# Side-chain substitutions in a minibinder against a Caenorhabditis BTB domain-containing protein

The target is a BTB domain-containing protein from Caenorhabditis, and the sequence used may represent a single domain of it. The site spans helices, loops and a short stretch of strand, and mixes hydrophobic with charged side chains.

Target sequence: MTDIVKLNIGGSIFQTTKSTLTKFDGFFRTMFETGIPVARDDSGAVFVDRDPTHFRLILNFMRDGDVDLQKYLEDVTEIQKEAVFYLLDGLVELCKKRQTAEDELKTKK

Starting binder, 91 residues: MSKKREKELINEGYKRIPLRSFRALFKNNLEAMMRHLIALLREIAKIKGLKFEVLKVYYDEEDDEIEVVAEIDGKKIRYILVGDALYYKEV

The two are predicted to dock like this:
């Protein structure tokens, strides 16, 4: 059975399922597992006070268990910070691997 | 060793939340684990609309566990991170 969850990430609205948000033992699963109702705004959205710039990528990682970071090269450090916040260790490892490869290329100069 | 401690906590009435990602993220960096555990609890309290104040943070080297006592919505909650889970109980 699938529950739709509306999220307000720093003013930007996203919709997904509780199943997606609880797939990994991280921030959102911990949020739902404490037994206390989650506060919702007037539109029924759960507000998370974070920069939404990379949240669609975060959400897609939770959906698929993977993401392609090749076109986000400039943003990998910022994406990693958000992945740490949401406690998505798999995504943090992907970011670290991409950052290490890029740093090695740049430091050859 | 953590399995014995985890059974003791359950027998004392602690509730358990799986949190396997936490050790994977922070490994042996104790300071980062303590800092991020507090940040996690603060953000969840914020999302739930509850006041949050840290009263105590302690690392028990013998049991390899982190203890955080926080006041949340006027109640004191003890959180213990040990093994692959977060344990909590009102105190």
């Amino acid at each position: 059975m699938t529950d739709i969850v509306k999220l307000n990430i720093g003013g930007s609205i996203f919709q997904t399922t509780k199943s997606t948000l609880t797939k990994f033992d991280g921030f959102f699963r911990t949020m739902f597992e404490t037994g206390i109702p989650v506060a919702r705004d007037d539109s029924g959205a759960v507000f998370v006070d974070r920069d939404p710039t990379h949240f669609r990528l975060i959400l897609n990682f939770m959906r698929d268990g993977d993401v392609d970071l090749q076109k986000y090269l400039e943003d990998v450090t910022e994406i990693q910070k958000e992945a740490v916040f949401y406690l998505l260790d798999g995504l943090v490892e992907l970011c670290k691997k991409r950052q290490t490869a890029e740093d090695e290329l740049k430091t050859k100069k | 060793m953590s399995k014995k401690r985890e059974k003791e906590l359950i027998n004392e009435g602690y509730k358990r939340i799986p949190l396997r990602s936490f050790r994977a993220l922070f490994k042996n960096n104790l300071e980062a684990m303590m800092r991020h555990l507090i940040a996690l609890l603060r953000e969840i309290a914020k999302i739930k609309g509850l006041k949050f104040e840290v009263l105590k943070v302690y690392y028990d080297e013998e049991d390899d566990e982190i203890e955080v006592v926080a006041e949340i919505d006027g109640k004191k909650i003890r959180y213990i991170l040990v093994g692959d889970a977060l344990y909590y109980k009102e105190v």

All structures and binding effects are computed, and none has been tested by experiment. Substitutions always refer to the binder, and each trial is built on and compared with the best design so far.

## Helices 2 and 3 and their flanks

Trial 1 makes R20I/S21P/L50I. Binder Arg20 forms a salt bridge with target Asp25, Ser21 hydrogen-bonds to the target backbone at Asp25 and Leu87, and Leu50 rests against target Ile36. The modelled interaction becomes much weaker, with no reliable placement of the binder. Proline's inability to donate hydrogen bonds may contribute, but the three effects cannot be separated.

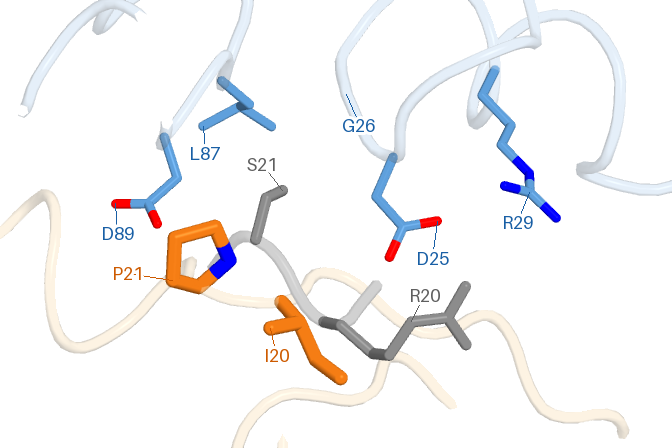
R20I/S21P near target Asp25, Leu87 and Asp89, with old side chains gray, new ones orange and target residues blue. The close-ups each come from a single predicted structure, whose polar contacts are dashed; a bond that most other predictions lack is treated as absent in the text.

Trial 2, R20I/K46W/K48R, again replaces binder Arg20, along with Lys46, which pairs with target Asp49, and Lys48, which hydrogen-bonds to target Met31, Thr34 and Ile36. The result is a far weaker modelled interaction and an uncertain pose. Removing two salt bridges at once is a plausible cause.

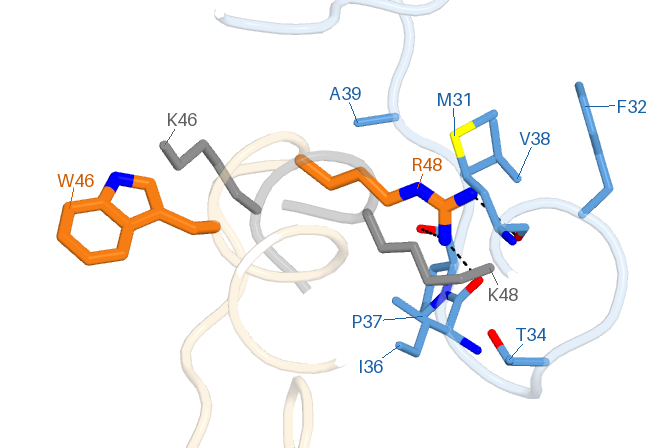
K48R and K46W, with target Met31, Thr34 and Ile36.

In trial 3, P18T/A24I/E43V, binder Pro18 grazes target Asp25, Arg29 and Glu33, Ala24 meets target Asp89, and Glu43 lies against target Phe27 and Phe85. The modelled interaction weakens sharply, leaving no dependable contacts to inspect. Isoleucine and valine are β-branched and may suit these helical positions poorly.

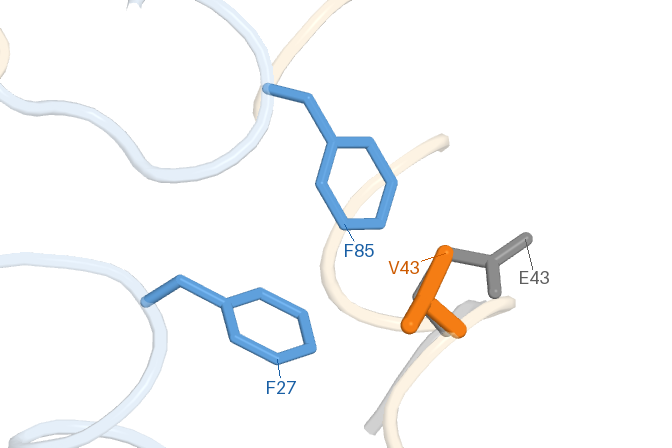
E43V laid onto the earlier design's pose, beside target Phe27 and Phe85.

Trial 4 combines L25F/K46R. Binder Leu25 touches target Leu87, Asp89 and Val92, while Lys46 pairs with target Asp49. Here too the modelled interaction is much weaker and the pose unresolved. Since arginine retains the charge, crowding by phenylalanine seems the likelier cause, although neither substitution is isolated.

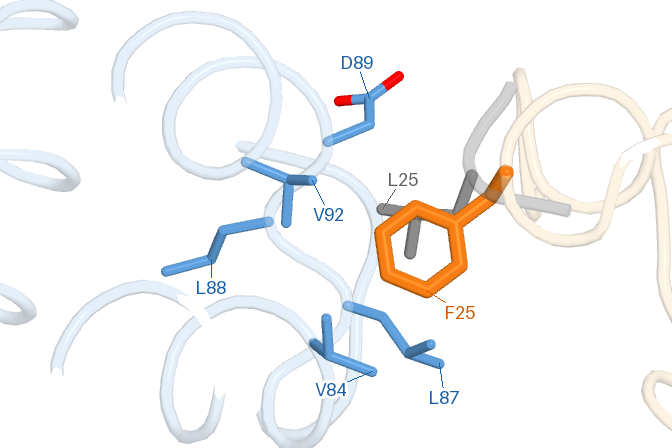
L25F among target Val84, Leu87, Asp89 and Val92.

## Helix 3 and the target's phenylalanines

Trial 5 applies P18K/A39K/L40M to the starting design. Binder Pro18 makes only glancing contact, Ala39 has no steady partner, and Leu40 touches target Phe27 and Leu87. The modelled interaction gets stronger, and all three substitutions are kept. Binder Lys18 now reaches target Asp25, Met40 covers target Phe27 and Thr30, and Lys39 meets target Phe85 despite the like charge of target Arg50. Binder His36 also gains contact with target Phe85 and Leu87, suggesting a closer fit along helix 3.

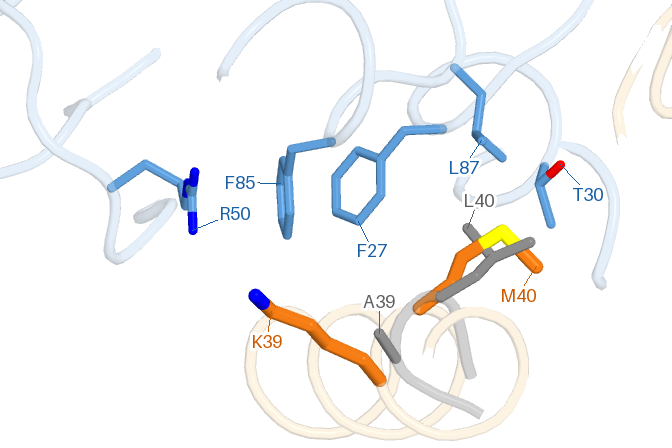
L40M and A39K with target Phe27, Thr30, Arg50, Phe85 and Leu87.

Trial 6, M40L, reverts only the methionine lying on target Phe27 and Thr30. This weakens the modelled interaction, so binder Met40 stays. Leucine trades target Thr30 for Leu87, and binder His36 loses its new contacts. Methionine therefore matters in its own right, perhaps because its flexible, unbranched chain lets the helix settle.

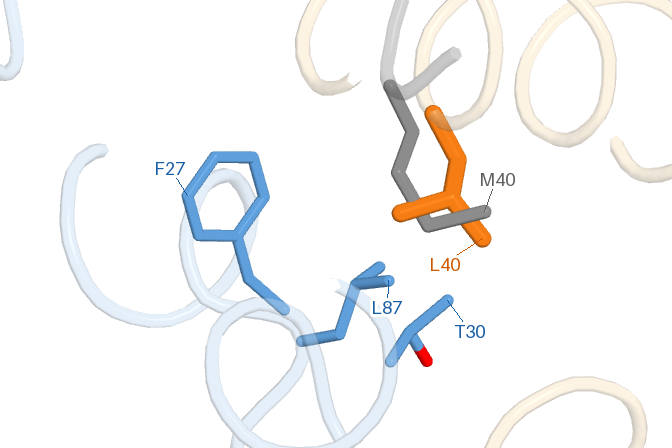
M40L beside target Phe27, Thr30 and Leu87.

## Helix 2 and the edges of the site

Trial 7 introduces S21N/K46Y/K48I. Binder Ser21 now hydrogen-bonds to target Asp89, Lys46 pairs with target Asp49, and Lys48 bonds to target Met31, Thr34 and Ile36. A far weaker modelled interaction follows, without a credible pose. Disturbing polar contacts on both helices may be responsible, but no single substitution can be blamed.

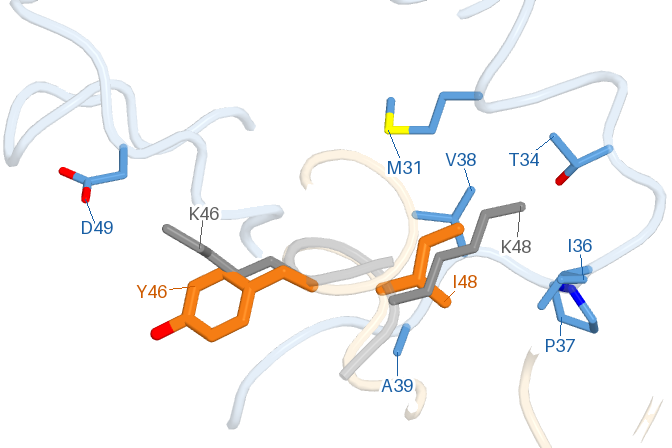
K48I and K46Y with target Met31, Thr34, Ile36 and Asp49.

Trial 8, A24R/L50R, changes binder Ala24, now without a steady partner, and Leu50, which touches target Ile36. The modelled interaction strengthens, and both are carried forward. Binder Arg24 forms a salt bridge with target Asp89 as binder Arg20 loses its own to that residue, and Ser21 gains hydrogen bonds to target Asp25 and Leu87. Binder Arg50 simply retains the leucine's contact, so the new bridge is the likelier, though unproven, explanation.

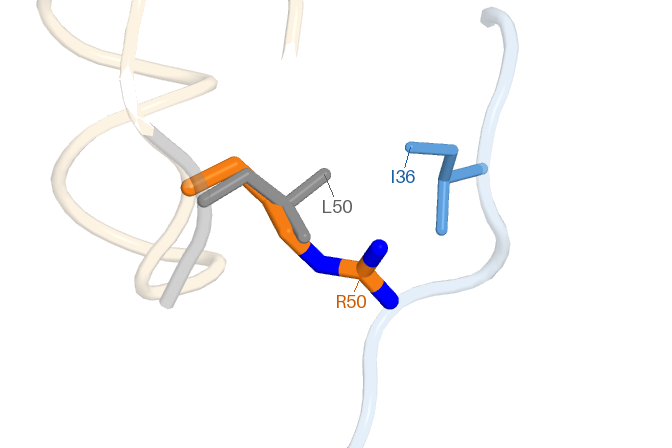
L50R against target Ile36.

Trial 9 tests R20Q, where binder Arg20 now bonds to target Asp25 through its own backbone. The modelled interaction is essentially unchanged, and arginine is retained. Glutamine makes the same bond, as expected of a main-chain contact.

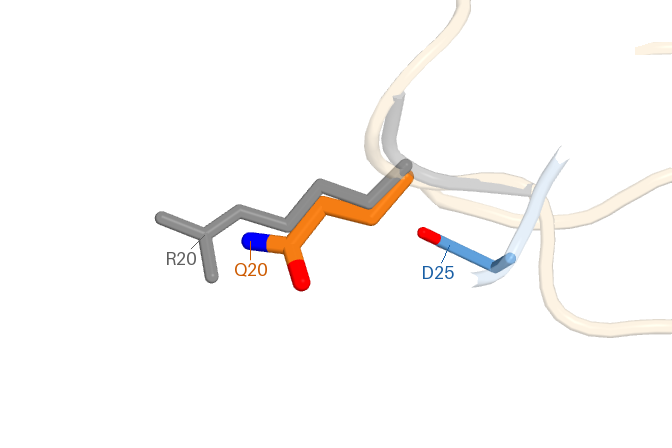
R20Q beside target Asp25.

In trial 10, L25V shortens the binder side chain touching target Leu87, Asp89 and Val92. A stronger modelled interaction makes this the best design so far. Binder Val25 exchanges target Val92 for Val84, and Ser21 gains packing against target Asp25. The smaller side chain probably lets helix 2 seat more closely.

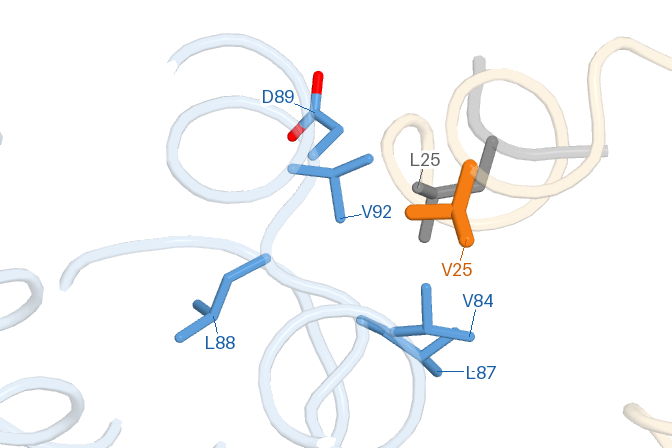
L25V among target Val84, Leu87, Asp89 and Val92.

Trial 11 makes R50V/Y88E. Binder Arg50 lies on target Ile36, while Tyr88, in strand 5, touches target Thr34 and bonds to the target backbone at Glu33. The modelled interaction holds about level, and neither is adopted. Binder Val50 only brushes target Ile36, and Glu88 bonds to the backbone of target Gly35 instead. Binder Lys15 and Ile72 pick up the former partners, which may compensate.

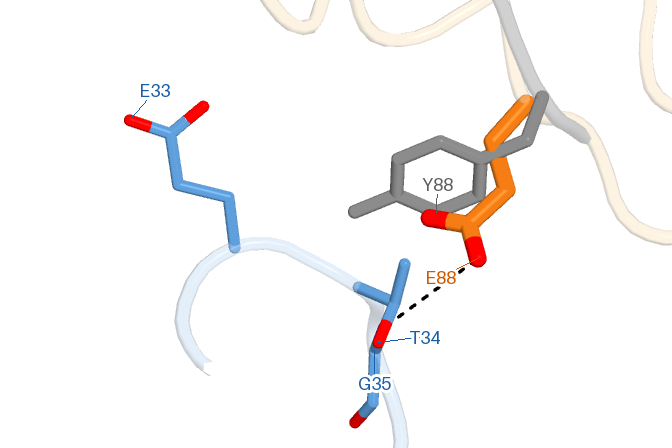
Y88E with target Glu33, Thr34 and Gly35.

Trial 12, R24A/V25L/Y88F, replaces binder Arg24, paired with target Asp89, Val25, on target Val84, Leu87 and Asp89, and Tyr88, bonded to target Glu33. The modelled interaction gets weaker, and the set is dropped. The salt bridge, the contact with target Val84 and the tyrosine's hydrogen bond all disappear. This agrees with trials 8 and 10 without showing which loss matters most.

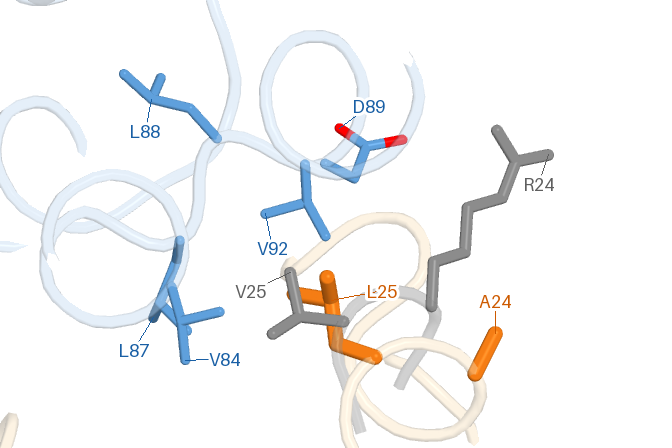
V25L and R24A with target Val84, Leu87, Asp89 and Val92.

## The scaffold and the interface rim

Trial 13 places V69I in binder strand 3, where valine has no lasting target contact. The modelled interaction stays much the same, and valine remains. Isoleucine also finds no partner, which probably explains the indifference.

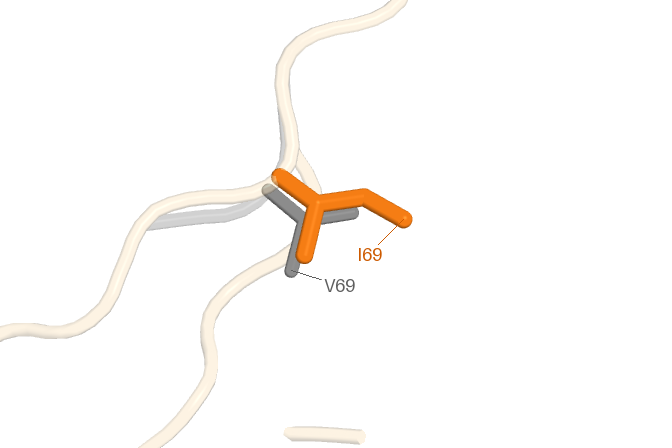
V69I, with no target residue close enough to draw.

Trial 14 pairs K48A/I72V. Binder Lys48 hydrogen-bonds to target Met31, Thr34 and Ile36 and touches target Val38, whereas Ile72 lacks a steady partner. There is little change in the modelled interaction, and the pair is not kept. Both new residues merely skim the target around Ile36. The lysine's bonds appear dispensable, possibly because they only repay the cost of shedding water from its charge.

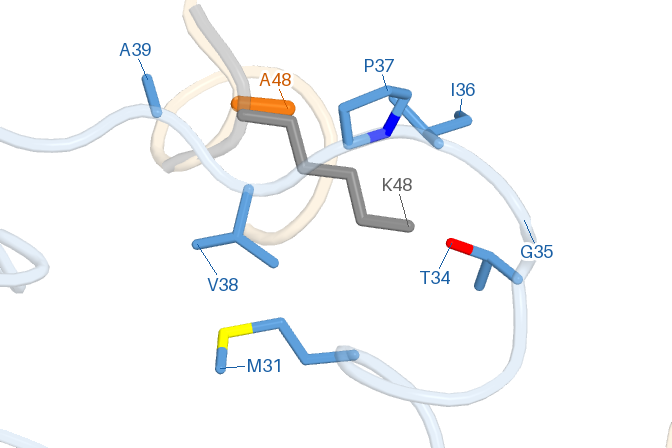
K48A near target Met31, Thr34, Ile36 and Val38.

Trial 15, I66V/I72V, trims two binder strand 3 residues without steady target contacts. The modelled interaction is comparable, so both isoleucines stay. Neither valine engages the target, and small contact gains and losses elsewhere seem to cancel.

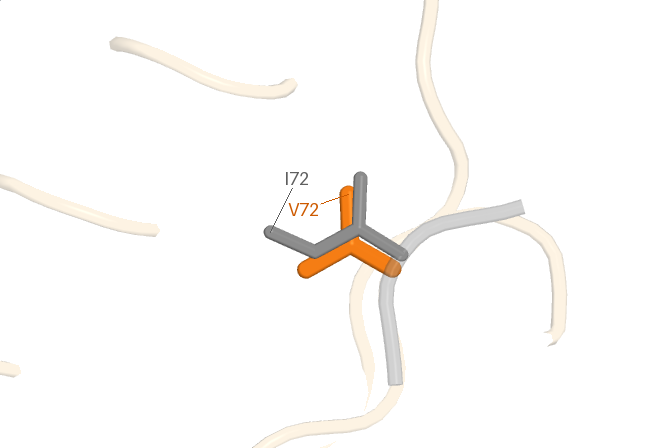
I72V, with no target residue near enough to show.

In trial 16, K18D/K39L, binder Lys18 lightly touches target Asp25 and Arg29, and Lys39 lies on target Phe85 near target Arg50. The modelled interaction is about as strong as before, and both lysines remain. Binder Asp18 pairs with target Arg29 but approaches target Asp25, so attraction and repulsion may offset each other. Binder Leu39 preserves the contact with target Phe85.

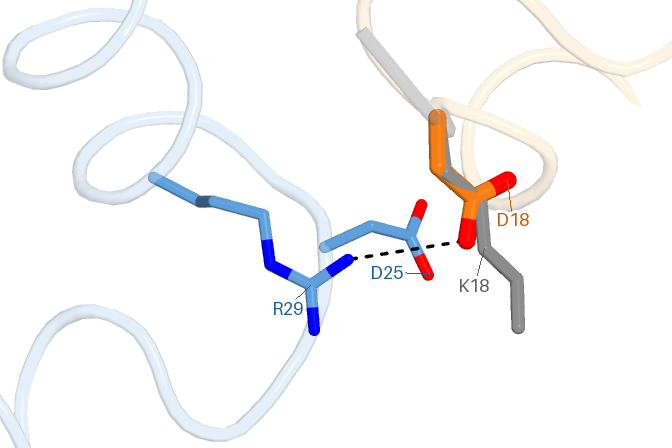
K18D with target Asp25 and Arg29.

Trial 17, K4E, reverses a charge on binder helix 1 that has no steady target partner. The modelled interaction is effectively unaltered, and lysine is kept. Glutamate likewise makes no lasting contact, presumably lying too far from the site.

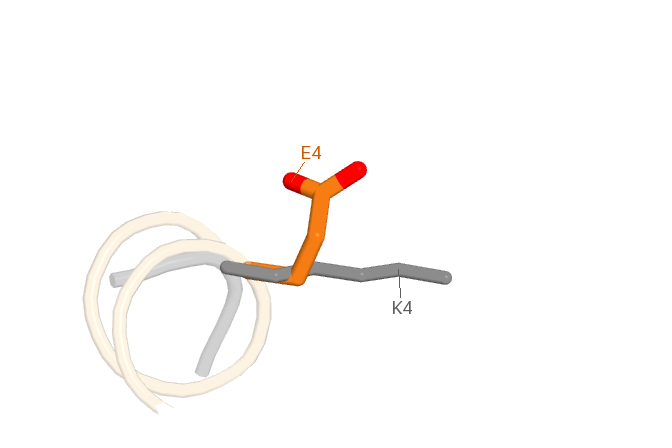
K4E, with no target residue within drawing range.

## The hydrophobic faces of helices 2 and 3

Trial 18 makes F22M/K48A/D64G. Binder Phe22 touches target Leu87, Lys48 bonds to target Met31, Thr34 and Ile36, and Asp64 has no steady contact. The modelled interaction grows stronger, and all three are adopted. Binder Met22 stays on target Leu87, Ala48 makes only glancing contact, and Gly64 has no partner. Binder Ser21 gains a hydrogen bond to target Asp25 and His36 reaches target Val84, although binder Phe26 and Met40 leave target Leu87. Given the neutral result with K48A in trial 14, repacking around Met22 is a reasonable inference, but D64G or the combination could be responsible.

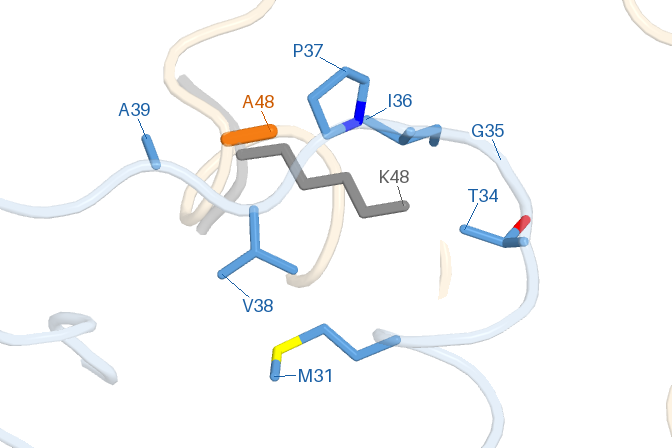
K48A beside target Ile36, Pro37 and Ala39.

Trial 19 introduces R20Q/K46L/I47L. Binder Arg20 bonds through its backbone to target Asp25, Lys46 pairs with target Asp49, and Ile47 nestles against target Phe27, Met31 and Val48. The modelled interaction weakens, and the set is discarded. Binder Gln20 keeps its bond, but Leu46 loses the salt bridge and Leu47 shifts to target Phe47. Because R20Q alone is neutral in trial 9, the helix 3 substitutions are the probable cause.

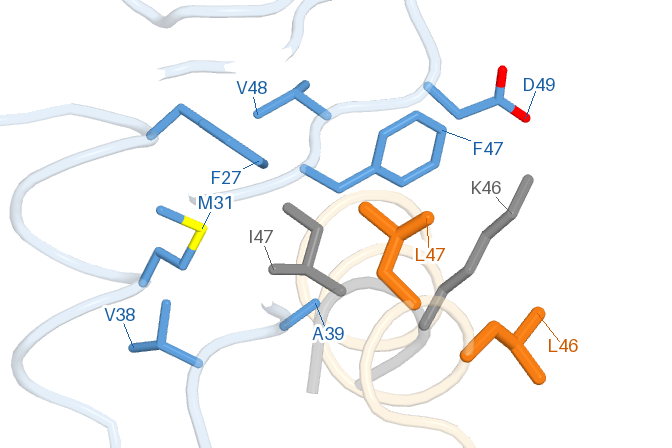
I47L and K46L with target Phe27, Met31, Phe47, Val48 and Asp49.

## The whole interface

The best design overall comes from trial 18 and carries P18K/F22M/A24R/L25V/A39K/L40M/K48A/L50R/D64G. Its modelled interaction is much stronger than the starting design's, and its interface is predicted with confidence.

Final binder: MSKKREKELINEGYKRIKLRSMRRVFKNNLEAMMRHLIKMLREIAKIAGRKFEVLKVYYDEEDGEIEVVAEIDGKKIRYILVGDALYYKEV

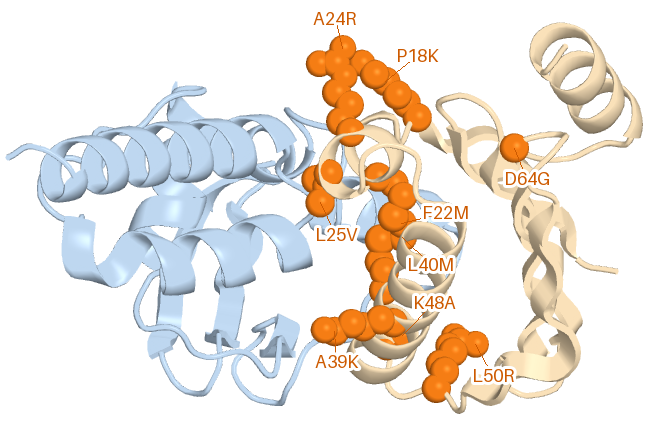
The final complex, with the target pale blue, the binder pale orange and side chains that differ from the start as orange spheres.

The predictions favor two binder helices covering the target's hydrophobic patches, flanked by polar contacts. On helix 3, binder Met40, Ile44 and Ile47 together cover target Phe27, Thr30, Met31 and Val48, with methionine preferred to leucine at position 40, while binder His36 and Glu43 lie against target Phe85. On helix 2, a compact valine at position 25 suits target Val84 and Leu87, alongside a nonpolar residue such as methionine at 22. Only the preferences at 25 and 40 rest on single substitutions.

At the edges, the favored designs have a small hydrogen-bonding serine at binder position 21, arginine at 24 facing target Asp89, and lysine at 46 facing target Asp49. Binder position 48 can do without its hydrogen bonds, and positions 4, 66, 69 and 72 offer no predicted gain with the residues tried. On the evidence of combined substitutions, the predictions discourage a bulky ring at 25, replacement of binder Ser21, Lys46 or Ile47, and β-branched residues at 20, 24 or 43.